User: The target is an (S)-ureidoglycine aminohydrolase cupin domain-containing protein from Alphaproteobacteria.

Target sequence: MAAIRIRSGEAFDALGEGKPVPAPIGEPVSQVRSMSQTSASASTSRCGVWECTPGRWRRQVTQAEFCHFLEGDCVFQPDDGEPIAIAAGDIVYFPENSSGVWDIRSTSRKVFVLFDESRRA

Starting antibody Fv, numbered sequentially along each chain: VH: QVQLVQSGAEVKKPGASVKVSCKASGYTFTRFGLNWMRQAPGQGLEWMGWIRSRSGSATYADKFQGRVTFTLDTSISTAYMELSRLRSDDTAVYYCARMMSFEDKSAGFKWGQGTLVTVSS VL: DVVMTQSPLSLPVTLGQPASISCRSSQSPLQSLTPLRVHWYLQKPGQSPQLLIYLNSYRDWGVPDRFSGSGSGTDFTLKISRVEAEDVGVYYCMQFSNSPRTFGQGTKLEIK

All structures and binding changes here are computed predictions, not measurements.

If the binder carries heavy-chain F32Y/M99S, does its binding get stronger?

Expert: Yes, it is predicted to get stronger, and this variant becomes the current lead. In CDR-H1, Tyr32 adds a hydroxyl but, like Phe32, only grazes the target. In CDR-H3, Ser99 gives up methionine's packing against target Gly81, while backbone hydrogen bonds appear from heavy-chain Met100 and Phe102 to target Gln77, and from heavy-chain Asp104 to target Arg56. The smaller serine may let the loop settle differently, though either replacement could be responsible.

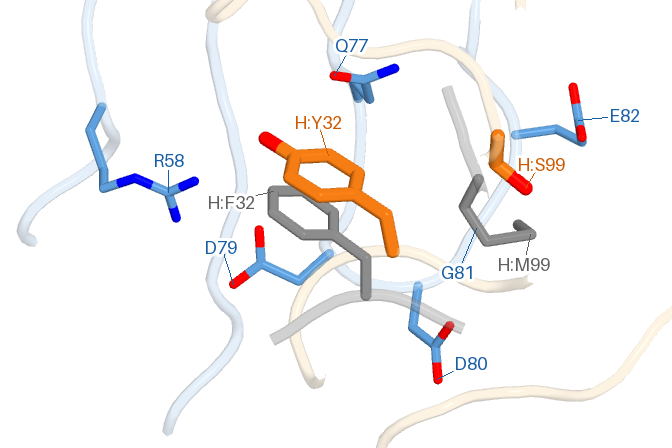
Heavy-chain F32Y/M99S near target Gln77, Asp80 and Gly81, with old side chains gray, new ones orange and target residues blue. The close-ups each come from a single predicted structure, whose polar contacts are dashed; a bond that most other predictions lack is treated as absent in the text.

User: Which direction does binding move with heavy-chain R31K/R54F and light-chain Y58K?

Expert: Sharply downward in the prediction, with no reliable bound arrangement. In the lead, heavy-chain Arg31 lies against target Arg58 and Asp79, both replaced arginines make backbone-mediated hydrogen bonds with target Asp80, and light-chain Tyr58 hydrogen-bonds to target Asp73. Losing arginines beside an acidic loop may contribute.

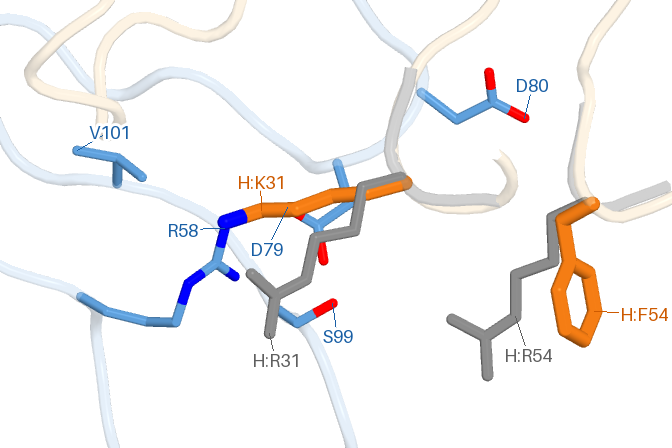
Heavy-chain R31K/R54F overlaid on the lead's pose, near target Arg58, Asp79 and Asp80.

User: I'm considering ordering heavy-chain S101T with light-chain R37K/R59T. Does it bind better or worse than the current lead?

Expert: Worse; predicted binding drops. All three positions only skim the target, before and after. However, heavy-chain Met100 and Phe102 lose their backbone bonds to target Gln77, and heavy-chain Glu103 approaches the like-charged target Asp79. Branched threonine may shift CDR-H3.

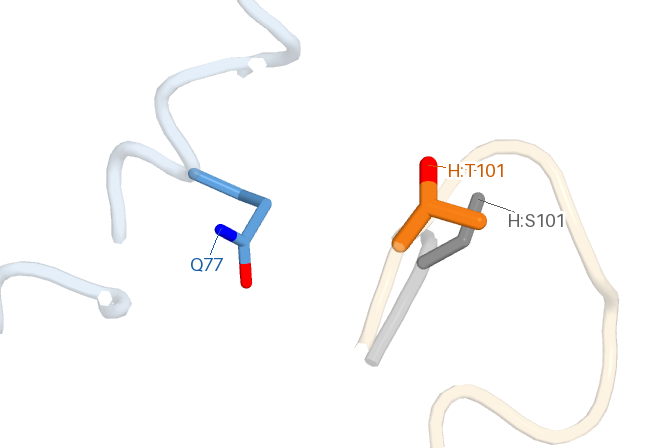
Heavy-chain S101T beside target Gln77.

User: What is the expected outcome of heavy-chain F102T/K105Q with light-chain F96I?

Expert: Likely severely impaired, with no dependable placement. The lead's heavy-chain Phe102 packs against target Arg56, Val75, Gln77, Pro83, Val101 and Asp103, a mostly strand surface that threonine is probably too small to cover. Heavy-chain Lys105 hardly reaches the target, while light-chain Phe96 rests on target Glu82.

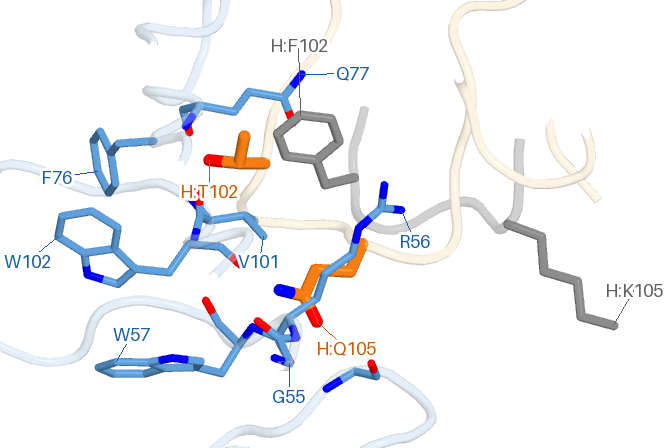
Heavy-chain F102T/K105Q overlaid on the lead's pose, near target Arg56, Gln77 and Val101.

User: Rate heavy-chain R31W/R54H/F102N as positive, negative or null for affinity.

Expert: Strongly negative, by prediction. No convincing complex emerges, so only the old contacts offer clues. Small, polar asparagine probably cannot reproduce the packing of heavy-chain Phe102, and both arginines by target Asp80 are again removed.

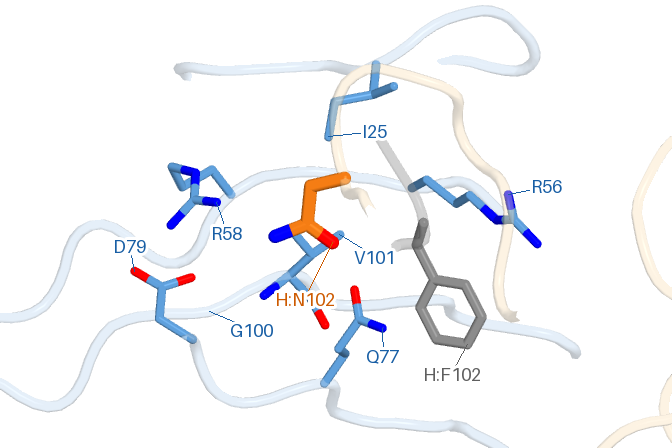
Heavy-chain F102N overlaid on the lead's pose, near target Arg56, Gln77 and Val101.

User: How does heavy-chain T30R/F102A with light-chain Y58I change engagement?

Expert: It greatly weakens modelled engagement and leaves the pose uncertain. Heavy-chain Thr30 is peripheral, whereas heavy-chain Phe102 and light-chain Tyr58 both lean on target Val75. Cutting the broadly packed phenylalanine down to alanine is a plausible cause, though it is not isolated.

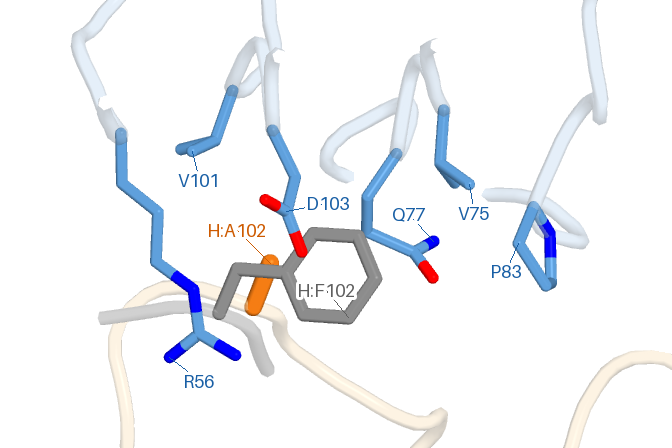
Heavy-chain F102A among target Arg56, Val75, Gln77 and Val101.

User: Would heavy-chain G33Q/F102Y with light-chain F96W strengthen binding?

Expert: No, it is predicted to weaken greatly, without a trustworthy pose. Each replacement adds bulk at a contact: heavy-chain Gly33 hydrogen-bonds through its backbone to target Asp80, heavy-chain Phe102 covers the strands, and light-chain Phe96 meets target Glu82. Any of these sites may become crowded.

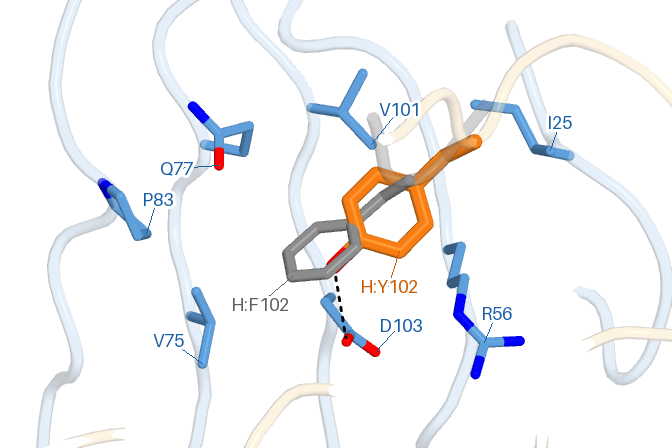
Heavy-chain F102Y among target Arg56, Val75, Val101 and Asp103.

User: Which way does binding move with heavy-chain S101A/E103D?

Expert: Downward, in the prediction. Heavy-chain position 101 still just brushes target Gln77. Heavy-chain Asp103 keeps the salt bridge to target Arg58 but loses glutamate's packing against target Val101, suggesting that length matters here as well as charge.

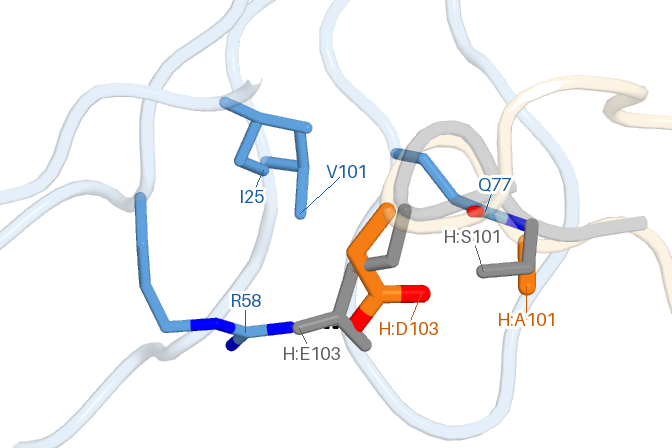
Heavy-chain S101A/E103D near target Arg58, Gln77 and Val101.

User: Does heavy-chain D104Q with light-chain H39N/Y54Q bind better or worse than the current lead?

Expert: Much worse; computed binding drops and the placement is unreliable. Light-chain Tyr54, although a framework residue, hydrogen-bonds to target Arg56, Asp103 and Arg105 in the lead, and glutamine may not reach them. Heavy-chain Asp104 also has a backbone bond to target Arg56, while light-chain His39 makes little contact.

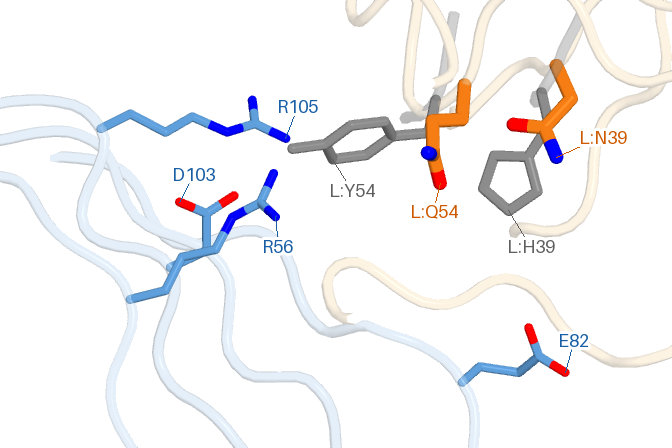
Light-chain H39N/Y54Q near target Arg56, Glu82, Asp103 and Arg105.

User: Report the expected outcome of heavy-chain G33A/M100Q with light-chain F96V.

Expert: Likely badly impaired, with no well-defined complex. Alanine may crowd the backbone bond to target Asp80, and glutamine puts a polar group where methionine packs against target Pro83. Valine shrinks the side chain facing target Glu82, but these effects cannot be separated.

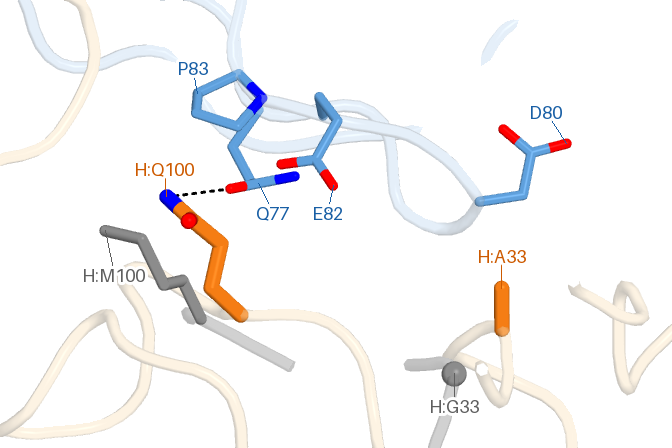
Heavy-chain G33A/M100Q near target Gln77, Asp80 and Pro83.

User: Is light-chain Y58I/F96V/R101K positive, negative or null for affinity?

Expert: Positive, by prediction, and it becomes the current lead. In CDR-L3, Lys101 forms a salt bridge with target Glu82, which arginine scarcely reached in the previous lead, and Val96 retains packing there. Light-chain His39 gains a hydrogen bond to that glutamate, and light-chain Arg37 bonds to the backbone of target Glu82 and Pro83.

These gains apparently outweigh the losses: light-chain Ile58 keeps only the contact with target Arg105, CDR-H3 loses its backbone bonds to target Gln77, and heavy-chain Glu103 leaves target Val101. Y58I and F96V both appear in earlier losing variants, so a poor combination need not condemn each member.

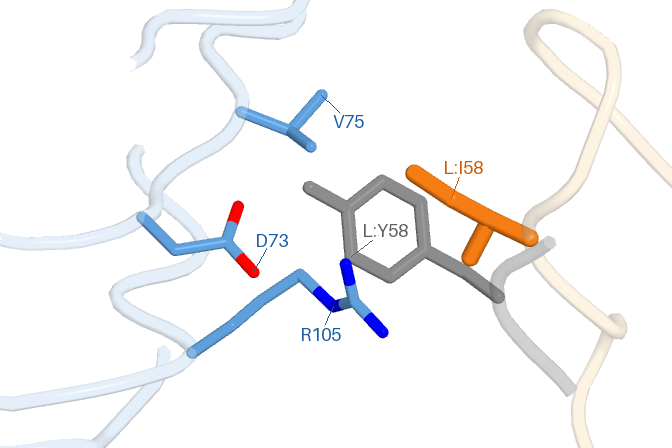
Light-chain Y58I near target Asp73, Val75 and Arg105.

User: How does heavy-chain Y32F with light-chain I58Y/K101R affect engagement?

Expert: It weakens predicted engagement sharply, leaving no credible pose. All three restore starting residues. Losing the lysine paired with target Glu82 may matter, but arginine makes that salt bridge in the starting design, so the contacts do not fully explain the drop.

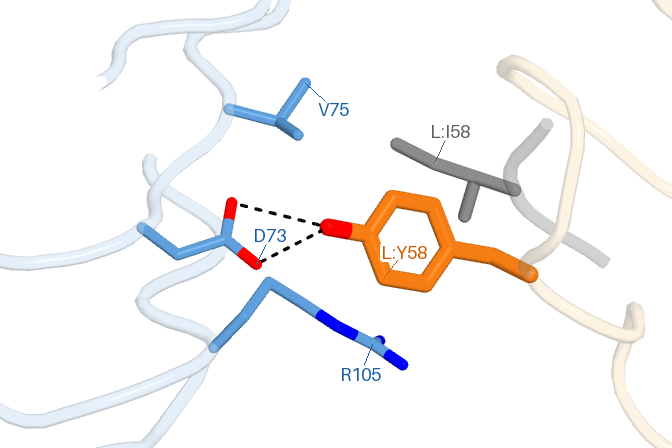
Light-chain I58Y near target Asp73, Val75 and Arg105.

User: If the binder carries heavy-chain F102L/E103D, does binding get stronger?

Expert: No, it is expected to weaken greatly, and the new contacts are uncertain. Leucine is hydrophobic but lacks the flat ring that lies across the target's strands. Aspartate shortens the side chain reaching target Arg58, which may compound the loss.

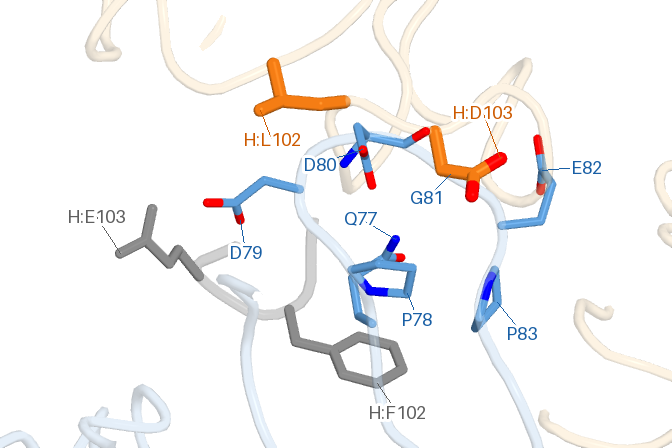
Heavy-chain F102L/E103D overlaid on the lead's pose, with target Gln77 through Pro83.

User: Where does binding go with heavy-chain R31Y and light-chain H39F/K101R?

Expert: Steeply downward in the prediction, with no settled placement. Phenylalanine cannot make histidine's hydrogen bond to target Glu82, and the lysine paired with that glutamate changes too. Tyrosine also removes a positive charge beside target Asp79, so both acidic contacts may suffer.

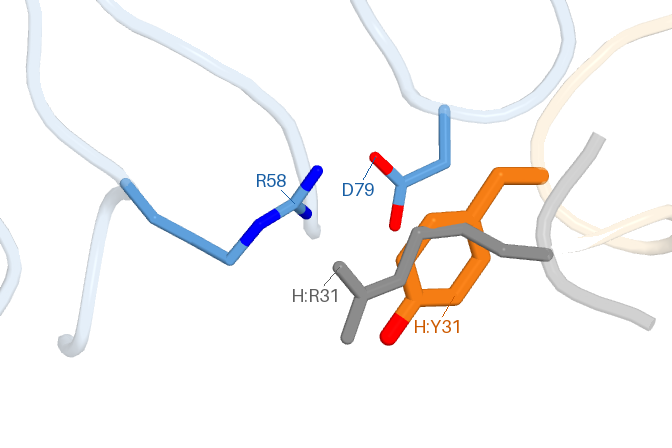
Heavy-chain R31Y near target Arg58 and Asp79.

User: Is heavy-chain Y32K with light-chain L36I/P100S better or worse than the current lead?

Expert: Better; predicted binding improves, and all three replacements carry forward. Heavy-chain Lys32 touches the target only lightly, as tyrosine did, though its charge may suit nearby target Asp79. Neither light-chain position makes steady contact before or after. Elsewhere, heavy-chain Glu103 regains target Val101 and light-chain Tyr54 bonds to target Arg56, while light-chain His39 loses its packing on target Pro83. The benefit may be indirect.

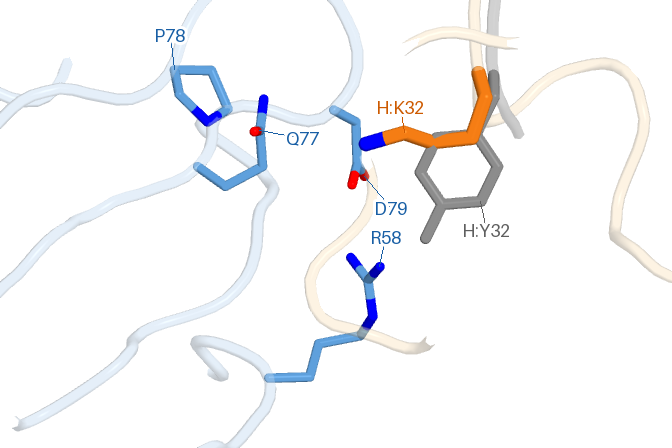
Heavy-chain Y32K near target Gln77, Pro78 and Asp79.

User: What outcome is expected for heavy-chain K32A/R54Y with light-chain Y54H?

Expert: Likely impaired. The shorter light-chain His54 loses tyrosine's hydrogen bonds to target Arg56 and Asp103. Both heavy-chain positions stay in glancing contact with the acidic loop but lose their positive charges. Either loss could outweigh the backbone bond that heavy-chain Gly33 gains to target Asp80.

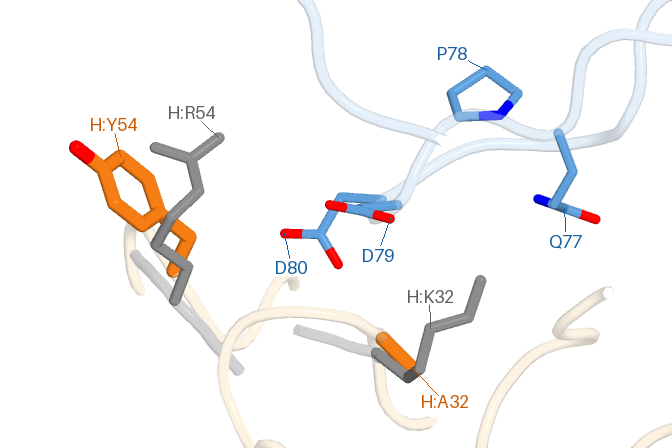
Heavy-chain K32A/R54Y near target Asp79 and Asp80.

User: Rate heavy-chain F102Y with light-chain L55F/V96P for affinity.

Expert: Strongly negative, by prediction, with no reliable complex. Tyrosine adds a hydroxyl to a closely packed ring, and phenylalanine may be too bulky where light-chain Leu55 fits against target Val75, Pro83 and Ala85. Proline could also distort CDR-L3 beside target Glu82.

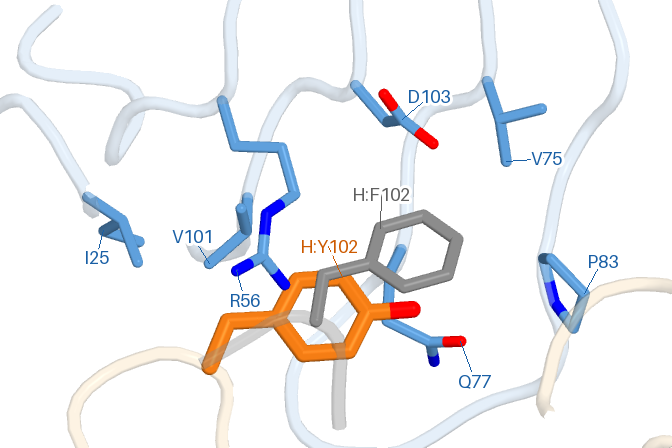
Heavy-chain F102Y near target Arg56, Val75, Gln77 and Asp103.

User: Which design is best overall, and what does this target want?

Expert: The best carries heavy-chain F32K/M99S and light-chain L36I/Y58I/F96V/P100S/R101K. It is predicted to bind far better than the start, with moderate confidence in its interface.

Final sequence: VH: QVQLVQSGAEVKKPGASVKVSCKASGYTFTRKGLNWMRQAPGQGLEWMGWIRSRSGSATYADKFQGRVTFTLDTSISTAYMELSRLRSDDTAVYYCARSMSFEDKSAGFKWGQGTLVTVSS VL: DVVMTQSPLSLPVTLGQPASISCRSSQSPLQSLTPIRVHWYLQKPGQSPQLLIYLNSIRDWGVPDRFSGSGSGTDFTLKISRVEAEDVGVYYCMQVSNSSKTFGQGTKLEIK

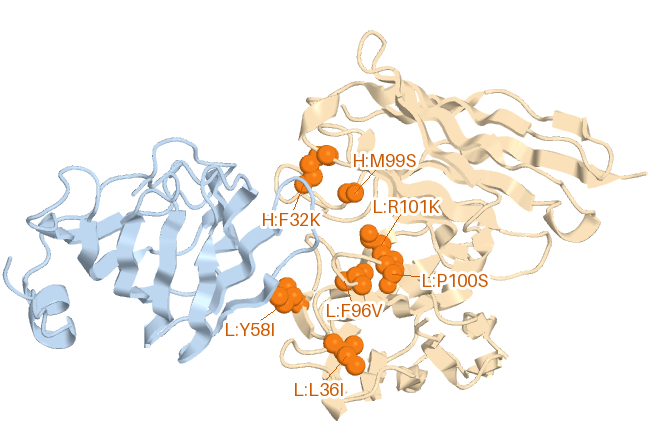
The final complex, with the target pale blue, the binder pale orange and side chains changed from the start as orange spheres.

The predictions favor phenylalanine at heavy-chain 102, lying across the target's strands. Every variant replacing it fares far worse, although each has other changes too. Around it, they favor a long acidic side chain, heavy-chain Glu103, for target Arg58; hydrophobic heavy-chain Met100 and light-chain Leu55 against target Pro83; and light-chain Tyr54 for hydrogen bonds to target Arg56 and Asp103.

Along the target's acidic loop, they favor positive partners: heavy-chain Arg31, Lys32 and Arg52 near target Asp79 and Asp80, with heavy-chain Trp50 packing alongside, and light-chain Lys101 with a compact Val96 at target Glu82. They disfavor combinations that strip positive charge from this region, enlarge heavy-chain Gly33, or shorten heavy-chain Glu103 or light-chain Tyr54.